User: The target is the phosphocarrier protein HPr from Bacillaceae.

Target sequence: MESTEHFSIAQNFSSKKVFQLVSVANQFESNILIELNEKKLNAKSLLSVGMLHGLNGRICVHAEGTDSKTALHELKRICLD

Starting minibinder: SVKDAILDVFRNSDNPAFAEVVRMVGKDGGRAKKILSENISEKDLDRALLAAAKKMGVAPDDDEKFGAVLRMLKSIVDAAKRGEFRPQ

Co-folded model of the target and the binder:
Amino acid sequence: MESTEHFSIAQNFSSKKVFQLVSVANQFESNILIELNEKKLNAKSLLSVGMLHGLNGRICVHAEGTDSKTALHELKRICLD
Amino acid sequence: SVKDAILDVFRNSDNPAFAEVVRMVGKDGGRAKKILSENISEKDLDRALLAAAKKMGVAPDDDEKFGAVLRMLKSIVDAAKRGEFRPQ
């Protein structure tokens, strides 16, 4: 099952948000990719998601798996919090 | 230094591929690149990041300092993938 959501990051993405996003993403079975500009980032990799550090803009999050909708919901909450 | 902390973590990692990368940079960049791509996973790199931050006493909520560790590790990995990394 695939789910996709788009959201805007209005403020710089802090290192705390990077850590939170990766930690939560690793709790889900779904494969999760974050797209920012031309980069596709593995949401379960701290070094990968670290590319968002200090950035703002529109991101697209893709999830594939049985828990994909729940995963996107939780990740959206972290990104907008 | 952040770079020195990361290199020390590489030399002492449970995954011996990290130490091999350090030995090969400056000697055989192509081999270092191959080891990095084939024998070091993203999870290995994440563990190295956290170990380096811990070695420096840097918490994830210390935005500037943790960000600096993050960027230095990324820079080292990217340079090694291009065969351009220099340990000094």

All structures and binding effects here are computed predictions, not experimental measurements.

What does the binder swap L70→H do to target engagement?

Model: It probably weakens it. In the starting binder, L70 on helix 5 rests against target L47 and G50. A more polar histidine may suit that patch less well here, but the mutant has no reliable pose to confirm it. The starting design remains the incumbent.

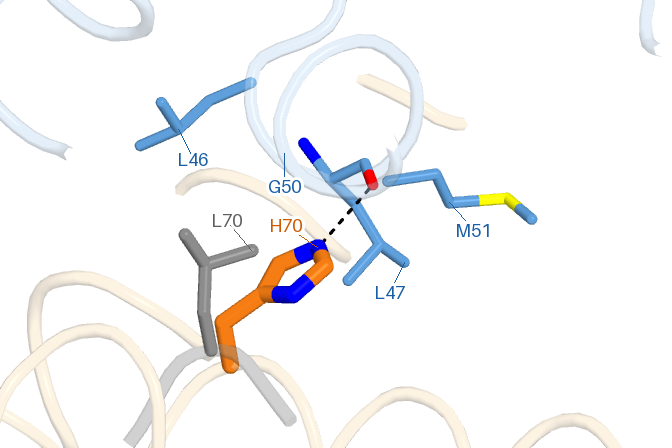
L70→H near target L46, L47, G50 and M51, with the old side chain gray, the new one orange and target residues blue. In every panel, a dashed line is a polar contact in that particular model; some don't hold up in repeat predictions, and the text doesn't count them.

User: Would F66→L make a stronger or weaker binder?

Model: Weaker, by prediction. Binder F66, also on helix 5, lies against target S15. Leucine keeps the hydrophobic character but lacks the broad ring, which may matter for fit. Its own contacts are uncertain, and F66 stays.

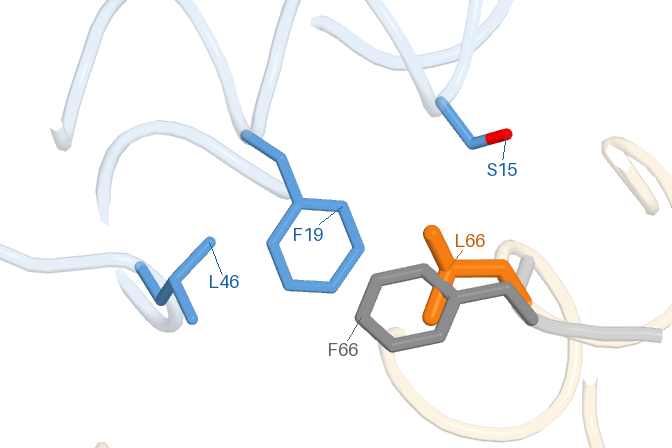
F66→L with target S15, F19 and L46.

User: Which binds more tightly, the D63→R mutant or the incumbent?

Model: The incumbent, by a wide predicted margin. Binder D63 on helix 5 touches target S14 and hydrogen-bonds to target H53 and S15, including the S15 backbone. A long, positive arginine is unlikely to reproduce that arrangement, though the mutant cannot be placed with confidence.

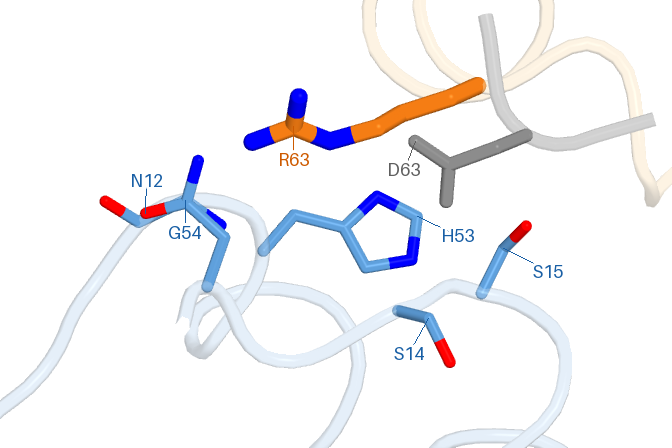
D63→R with target S14, S15 and H53.

User: How would A53→L change engagement?

Model: It strengthens predicted engagement greatly. Binder A53 on helix 4 has no consistent target contact, and leucine only grazes target F19. Elsewhere, binder F66 gains packing against target V18 and H53, and binder E42 gains a hydrogen bond to target S45. Binder K43 loses its bond to target N26, while binder L70 and L73 ease away from target L47.

Leucine's own contact seems too light to explain the gain, so it may work by changing how the helices sit. This mutant becomes the incumbent.

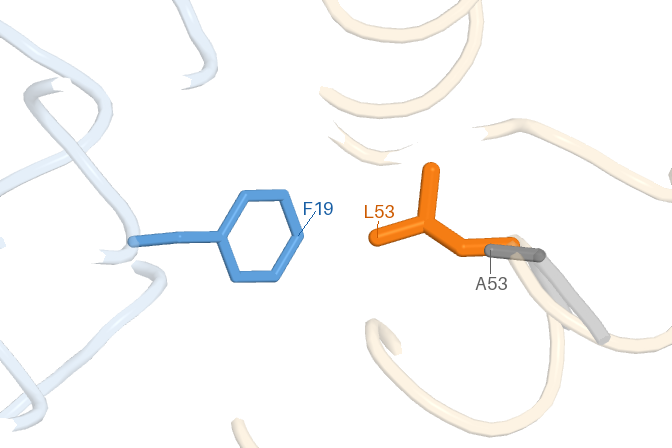
A53→L beside target F19.

User: After F85→L, does binding go down?

Model: No, it is predicted to stay about level. Position 85 lies in a loop near the binder's C-terminus, where neither residue keeps in contact with the target. The swap is not carried forward.

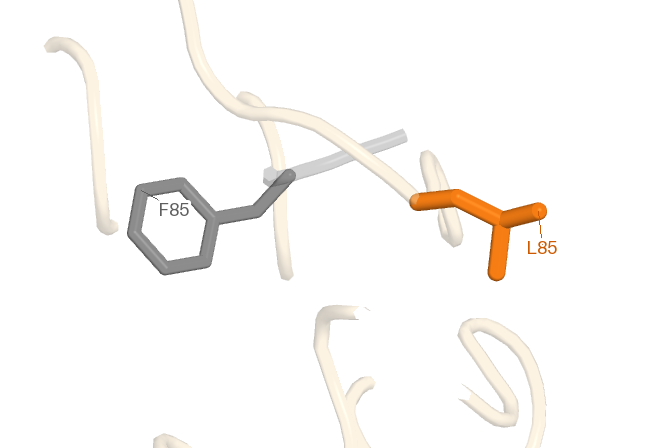
F85→L, with the old binder laid onto the new pose and no target residue close enough to draw.

User: Predict the consequence of L49→Y.

Model: Probably much weaker engagement. Binder L49 on helix 4 sits against target L46 and L47, and tyrosine does too. Target F19 loses binder P60 but gains binder L50, and binder L70 and L73 return to target L47. These contacts don't explain so large a drop, although a bulky, polar-tipped ring may fit poorly among leucines. L49 stays.

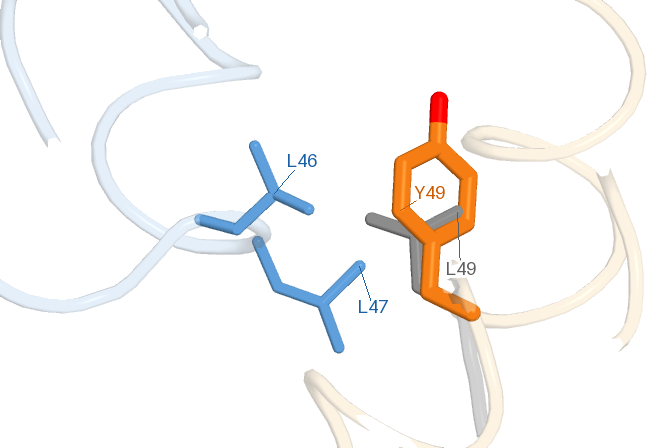
L49→Y with target L46 and L47.

User: Would you call the E42→F mutant stronger or weaker?

Model: Weaker, as modelled. Binder E42 on helix 4 hydrogen-bonds to target N42 and S45, whereas phenylalanine merely brushes that serine. Binder L70 and L73 regain packing against target L47, but that apparently cannot make up for the lost polar contacts. The incumbent stands.

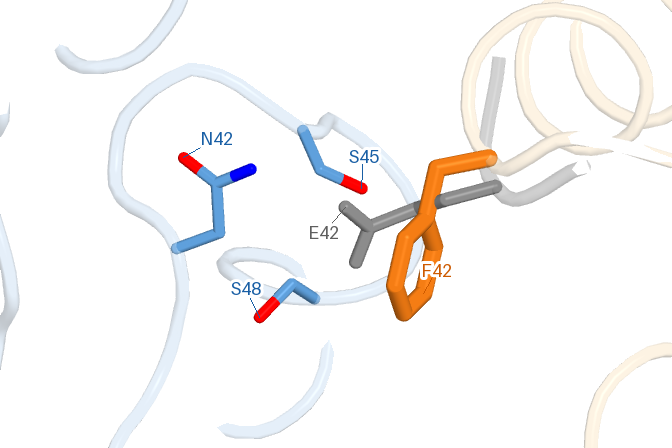
E42→F with target N42, S45 and S48.

User: Compare L73→F with the incumbent: which holds the target more tightly?

Model: The mutant is predicted to. Binder L73 on helix 5 scarcely reaches target L47, while phenylalanine packs against it, and binder L53 now settles onto target F19. The larger ring plausibly closes a hydrophobic gap. The incumbent now carries A53→L + L73→F.

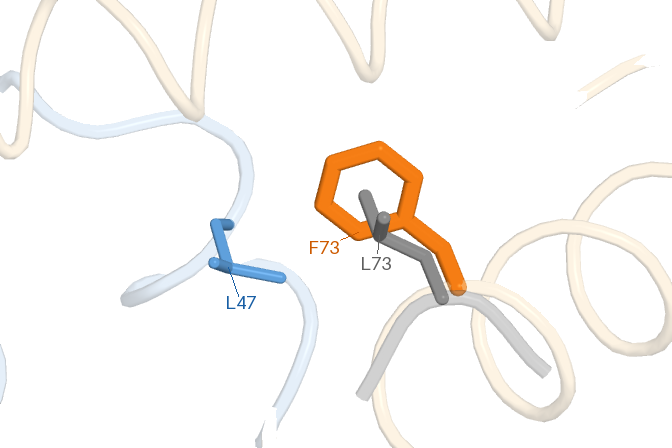
L73→F beside target L47.

User: How would L70→H change engagement on this background?

Model: It strengthens computed engagement. Here binder L70 packs only against target G50. Histidine keeps that contact, adds target L47 and M51, and hydrogen-bonds to the L47 backbone. Binder F66 also spreads onto target L46 and G50.

The same swap hurts the starting design, so its value seems to depend on the seating provided by binder L53, F73 or both. The incumbent becomes A53→L + L70→H + L73→F.

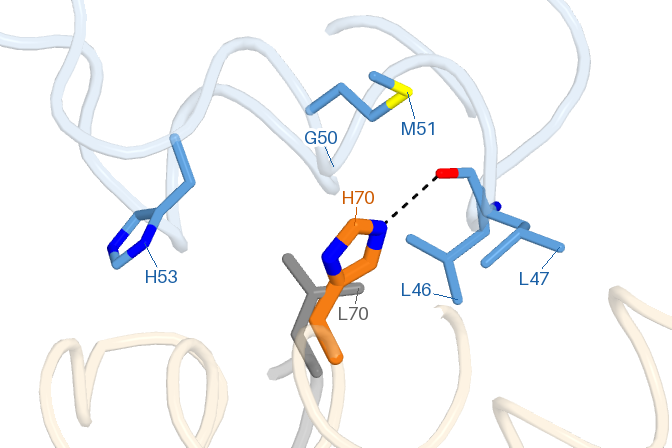
L70→H with target L46, L47, G50, M51 and H53.

User: Does binding fall with F66→Q?

Model: Yes, it is predicted to fall sharply. Binder F66 now spans target S15, V18, F19, L46, G50 and H53, and glutamine retains only S15. Binder L53 and P60 also come away from target F19, and P60 loses a backbone hydrogen bond with target K16. A flexible amide seems a poor filler for this largely hydrophobic site, so F66 stays.

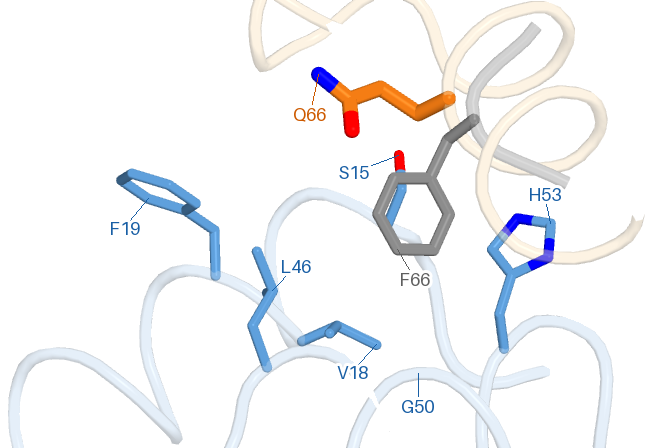
F66→Q with target S15, V18, F19, L46, G50 and H53.

User: What do you expect from E42→Q?

Model: Probably no real change in engagement. Binder E42 hydrogen-bonds to target N42, while glutamine bonds to target S45 instead. Taken with the phenylalanine mutant, this suggests that hydrogen bonding matters more here than negative charge. The incumbent keeps E42.

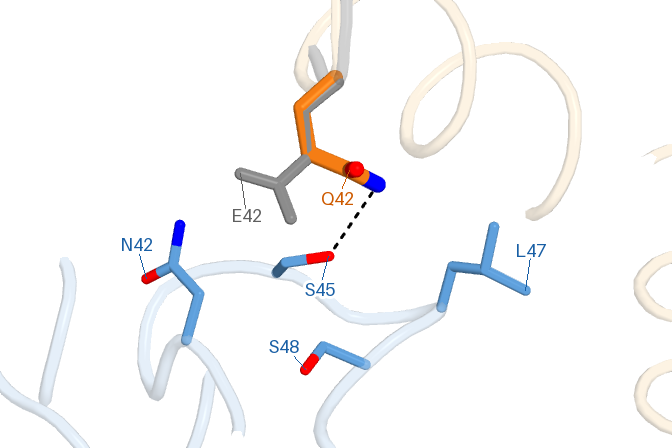
E42→Q with target N42, S45, L47 and S48.

User: Is the binder stronger or weaker with L45→S?

Model: Weaker, in the prediction. Binder L45 on helix 4 leans on target L47, which the short, polar serine hardly reaches. That probably leaves the target leucine less well covered, and the swap is dropped.

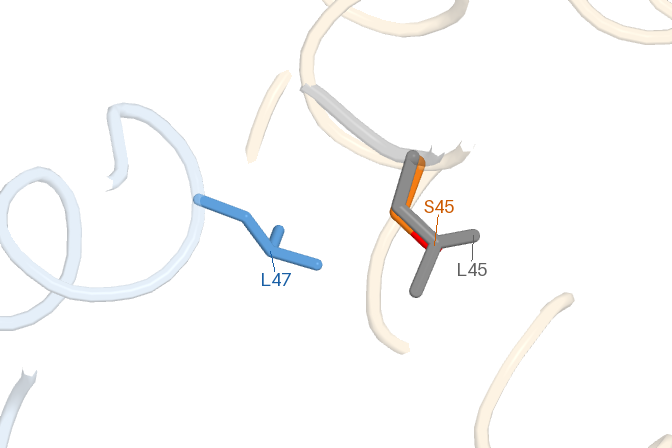
L45→S beside target L47.

User: Which is the tighter binder, L53→M or the incumbent?

Model: Neither; their predicted binding looks equivalent. Methionine meets target F19 as leucine does, although binder P60 loses its packing against that ring. Binder position 53 seems to accept either sizeable hydrophobic side chain. Leucine is retained.

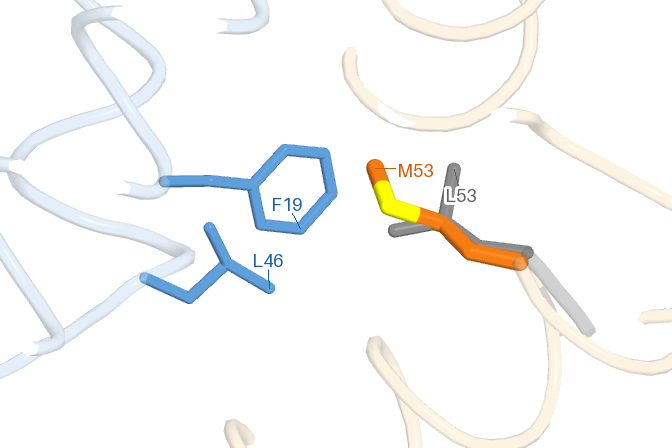
L53→M with target F19 and L46.

User: How would D46→V affect engagement?

Model: It weakens modelled engagement. Binder D46 on helix 4 hydrogen-bonds to target S45 and to the backbone of target L46 and L47, probably capping the exposed amide groups at the start of that target helix. Valine cannot make those bonds and only rests against the serine. Binder E42 also shifts its hydrogen bond from target N42 to S45, and binder L53 leaves target F19. D46 stays.

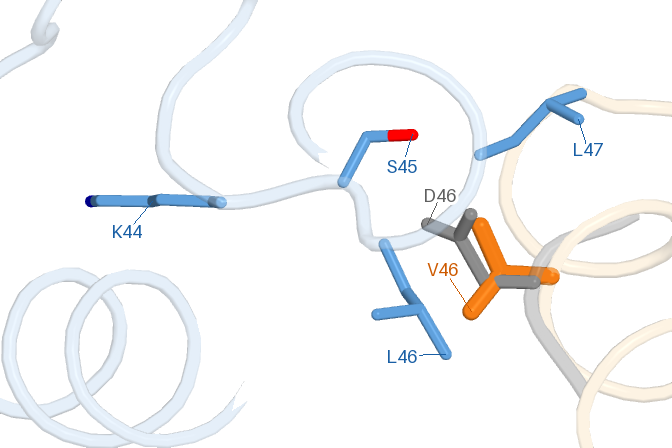
D46→V with target K44, S45, L46 and L47.

User: After F66→I, is binding lower?

Model: Yes, far lower by prediction. Isoleucine touches target S15 and F19 but misses V18, L46, G50 and H53. Binder P60 loses its hold on target S15, K16 and F19, though binder D63 gains packing against target H53. Hydrophobicity alone appears insufficient without the ring's reach and flat shape. The incumbent is unchanged.

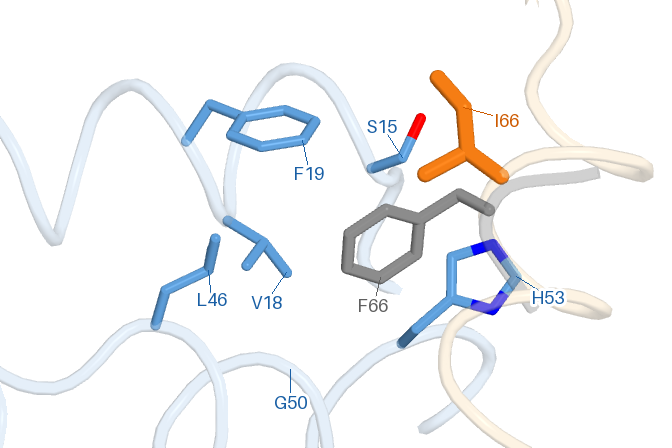
F66→I with target S15, V18, F19, L46, G50 and H53.

User: Predict the effect of K43→H.

Model: Engagement probably stays much the same. In the incumbent, K43 on helix 4 only skims target N26, so there seems little to lose. Histidine makes no lasting target contact, while binder E42 picks up a hydrogen bond to target S48. The swap is not kept.

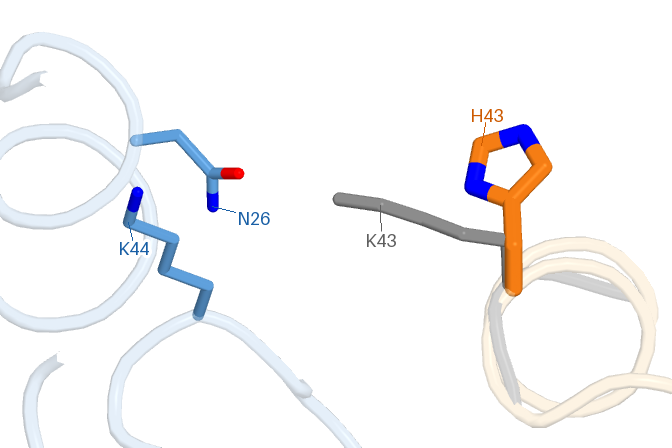
K43→H with target N26 and K44.

User: Would P60→Q give a stronger or weaker binder?

Model: Neither; computed binding is comparable. Binder P60, in the loop between helices 4 and 5, hydrogen-bonds through its backbone to target S15 and the backbone of target K16, and lies against target F19. Glutamine preserves all of this, probably because the bonds come from the main chain. P60 remains.

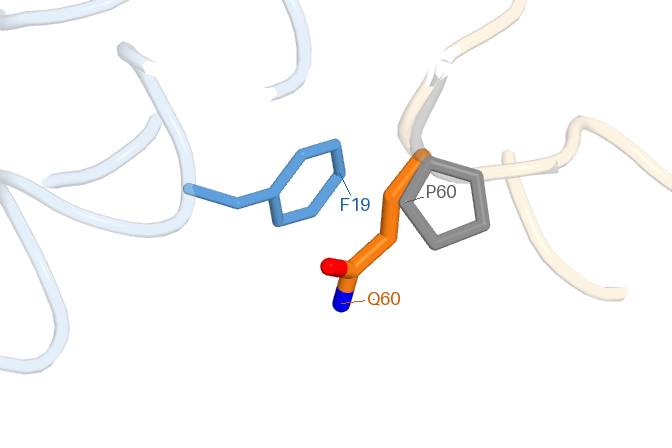
P60→Q beside target F19.

User: Between F66→N and the incumbent, which binds more tightly?

Model: The incumbent is predicted to, by a long way. Of the broad patch under binder F66, asparagine reaches only target S15, and binder H70 loses its packing against target M51. As with glutamine, a smaller polar side chain seems to leave the site unfilled.

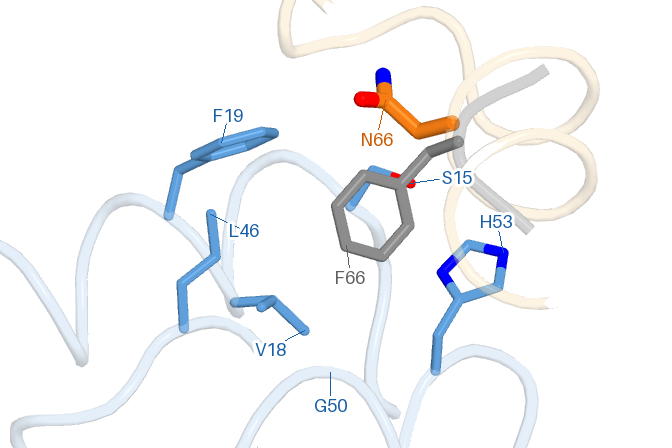
F66→N with target S15, V18, F19, L46, G50 and H53.

User: How would D46→W alter engagement?

Model: It is expected to weaken it greatly. Tryptophan removes the binder carboxylate that bonds to target S45 and the backbone of target L46 and L47. Its bulk may also obstruct that close approach, but no trustworthy pose is available to show this. The incumbent stands.

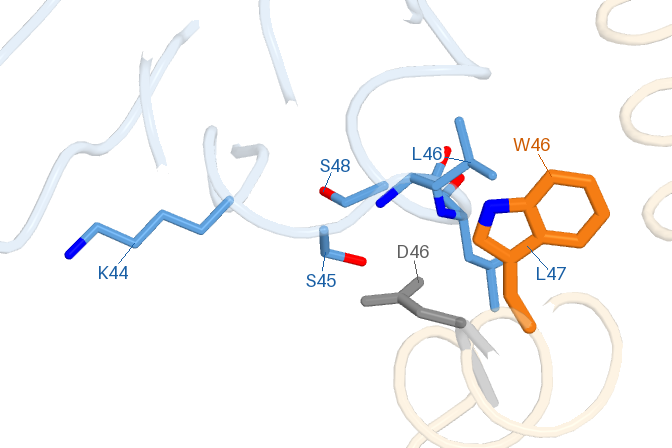
D46→W laid onto the earlier design's pose, with target K44, S45, L46, L47 and S48.

User: Which design ranks highest overall?

Model: The one carrying A53→L + L70→H + L73→F. Its predicted binding is far better than the starting design's, and its interface is modelled with confidence.

Final sequence: SVKDAILDVFRNSDNPAFAEVVRMVGKDGGRAKKILSENISEKDLDRALLAALKKMGVAPDDDEKFGAVHRMFKSIVDAAKRGEFRPQ

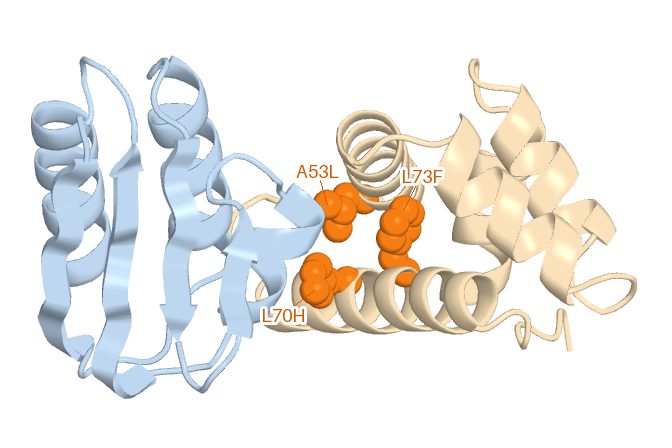
The whole final complex, with the target pale blue, the binder pale orange and side chains that differ from the start as orange spheres.

User: What does this target want from a binder?

Model: The predictions favor a hydrophobic center flanked by short polar anchors. At the center is binder F66, whose ring bridges target V18 and F19 on one side and target L46 and G50 on the other. Around it, they favor binder L45, L49 and F73 against target L47, and leucine or methionine at binder position 53 against target F19. Binder H70 adds a bond to the target L47 backbone, but is favored only in the background containing L53 and F73.

The preferred anchors are binder D46, facing target S45 and the adjoining backbone, and binder D63, facing target S15 and H53. Binder position 42 does best with a hydrogen-bonding side chain such as glutamate or glutamine, while positions 43, 60 and 85 tolerate the swaps tried.

On the binder, the predictions argue against aliphatic or amide side chains at 66, valine or especially tryptophan at 46, arginine at 63, tyrosine at 49, serine at 45, phenylalanine at 42, and leaving 53 as small as alanine.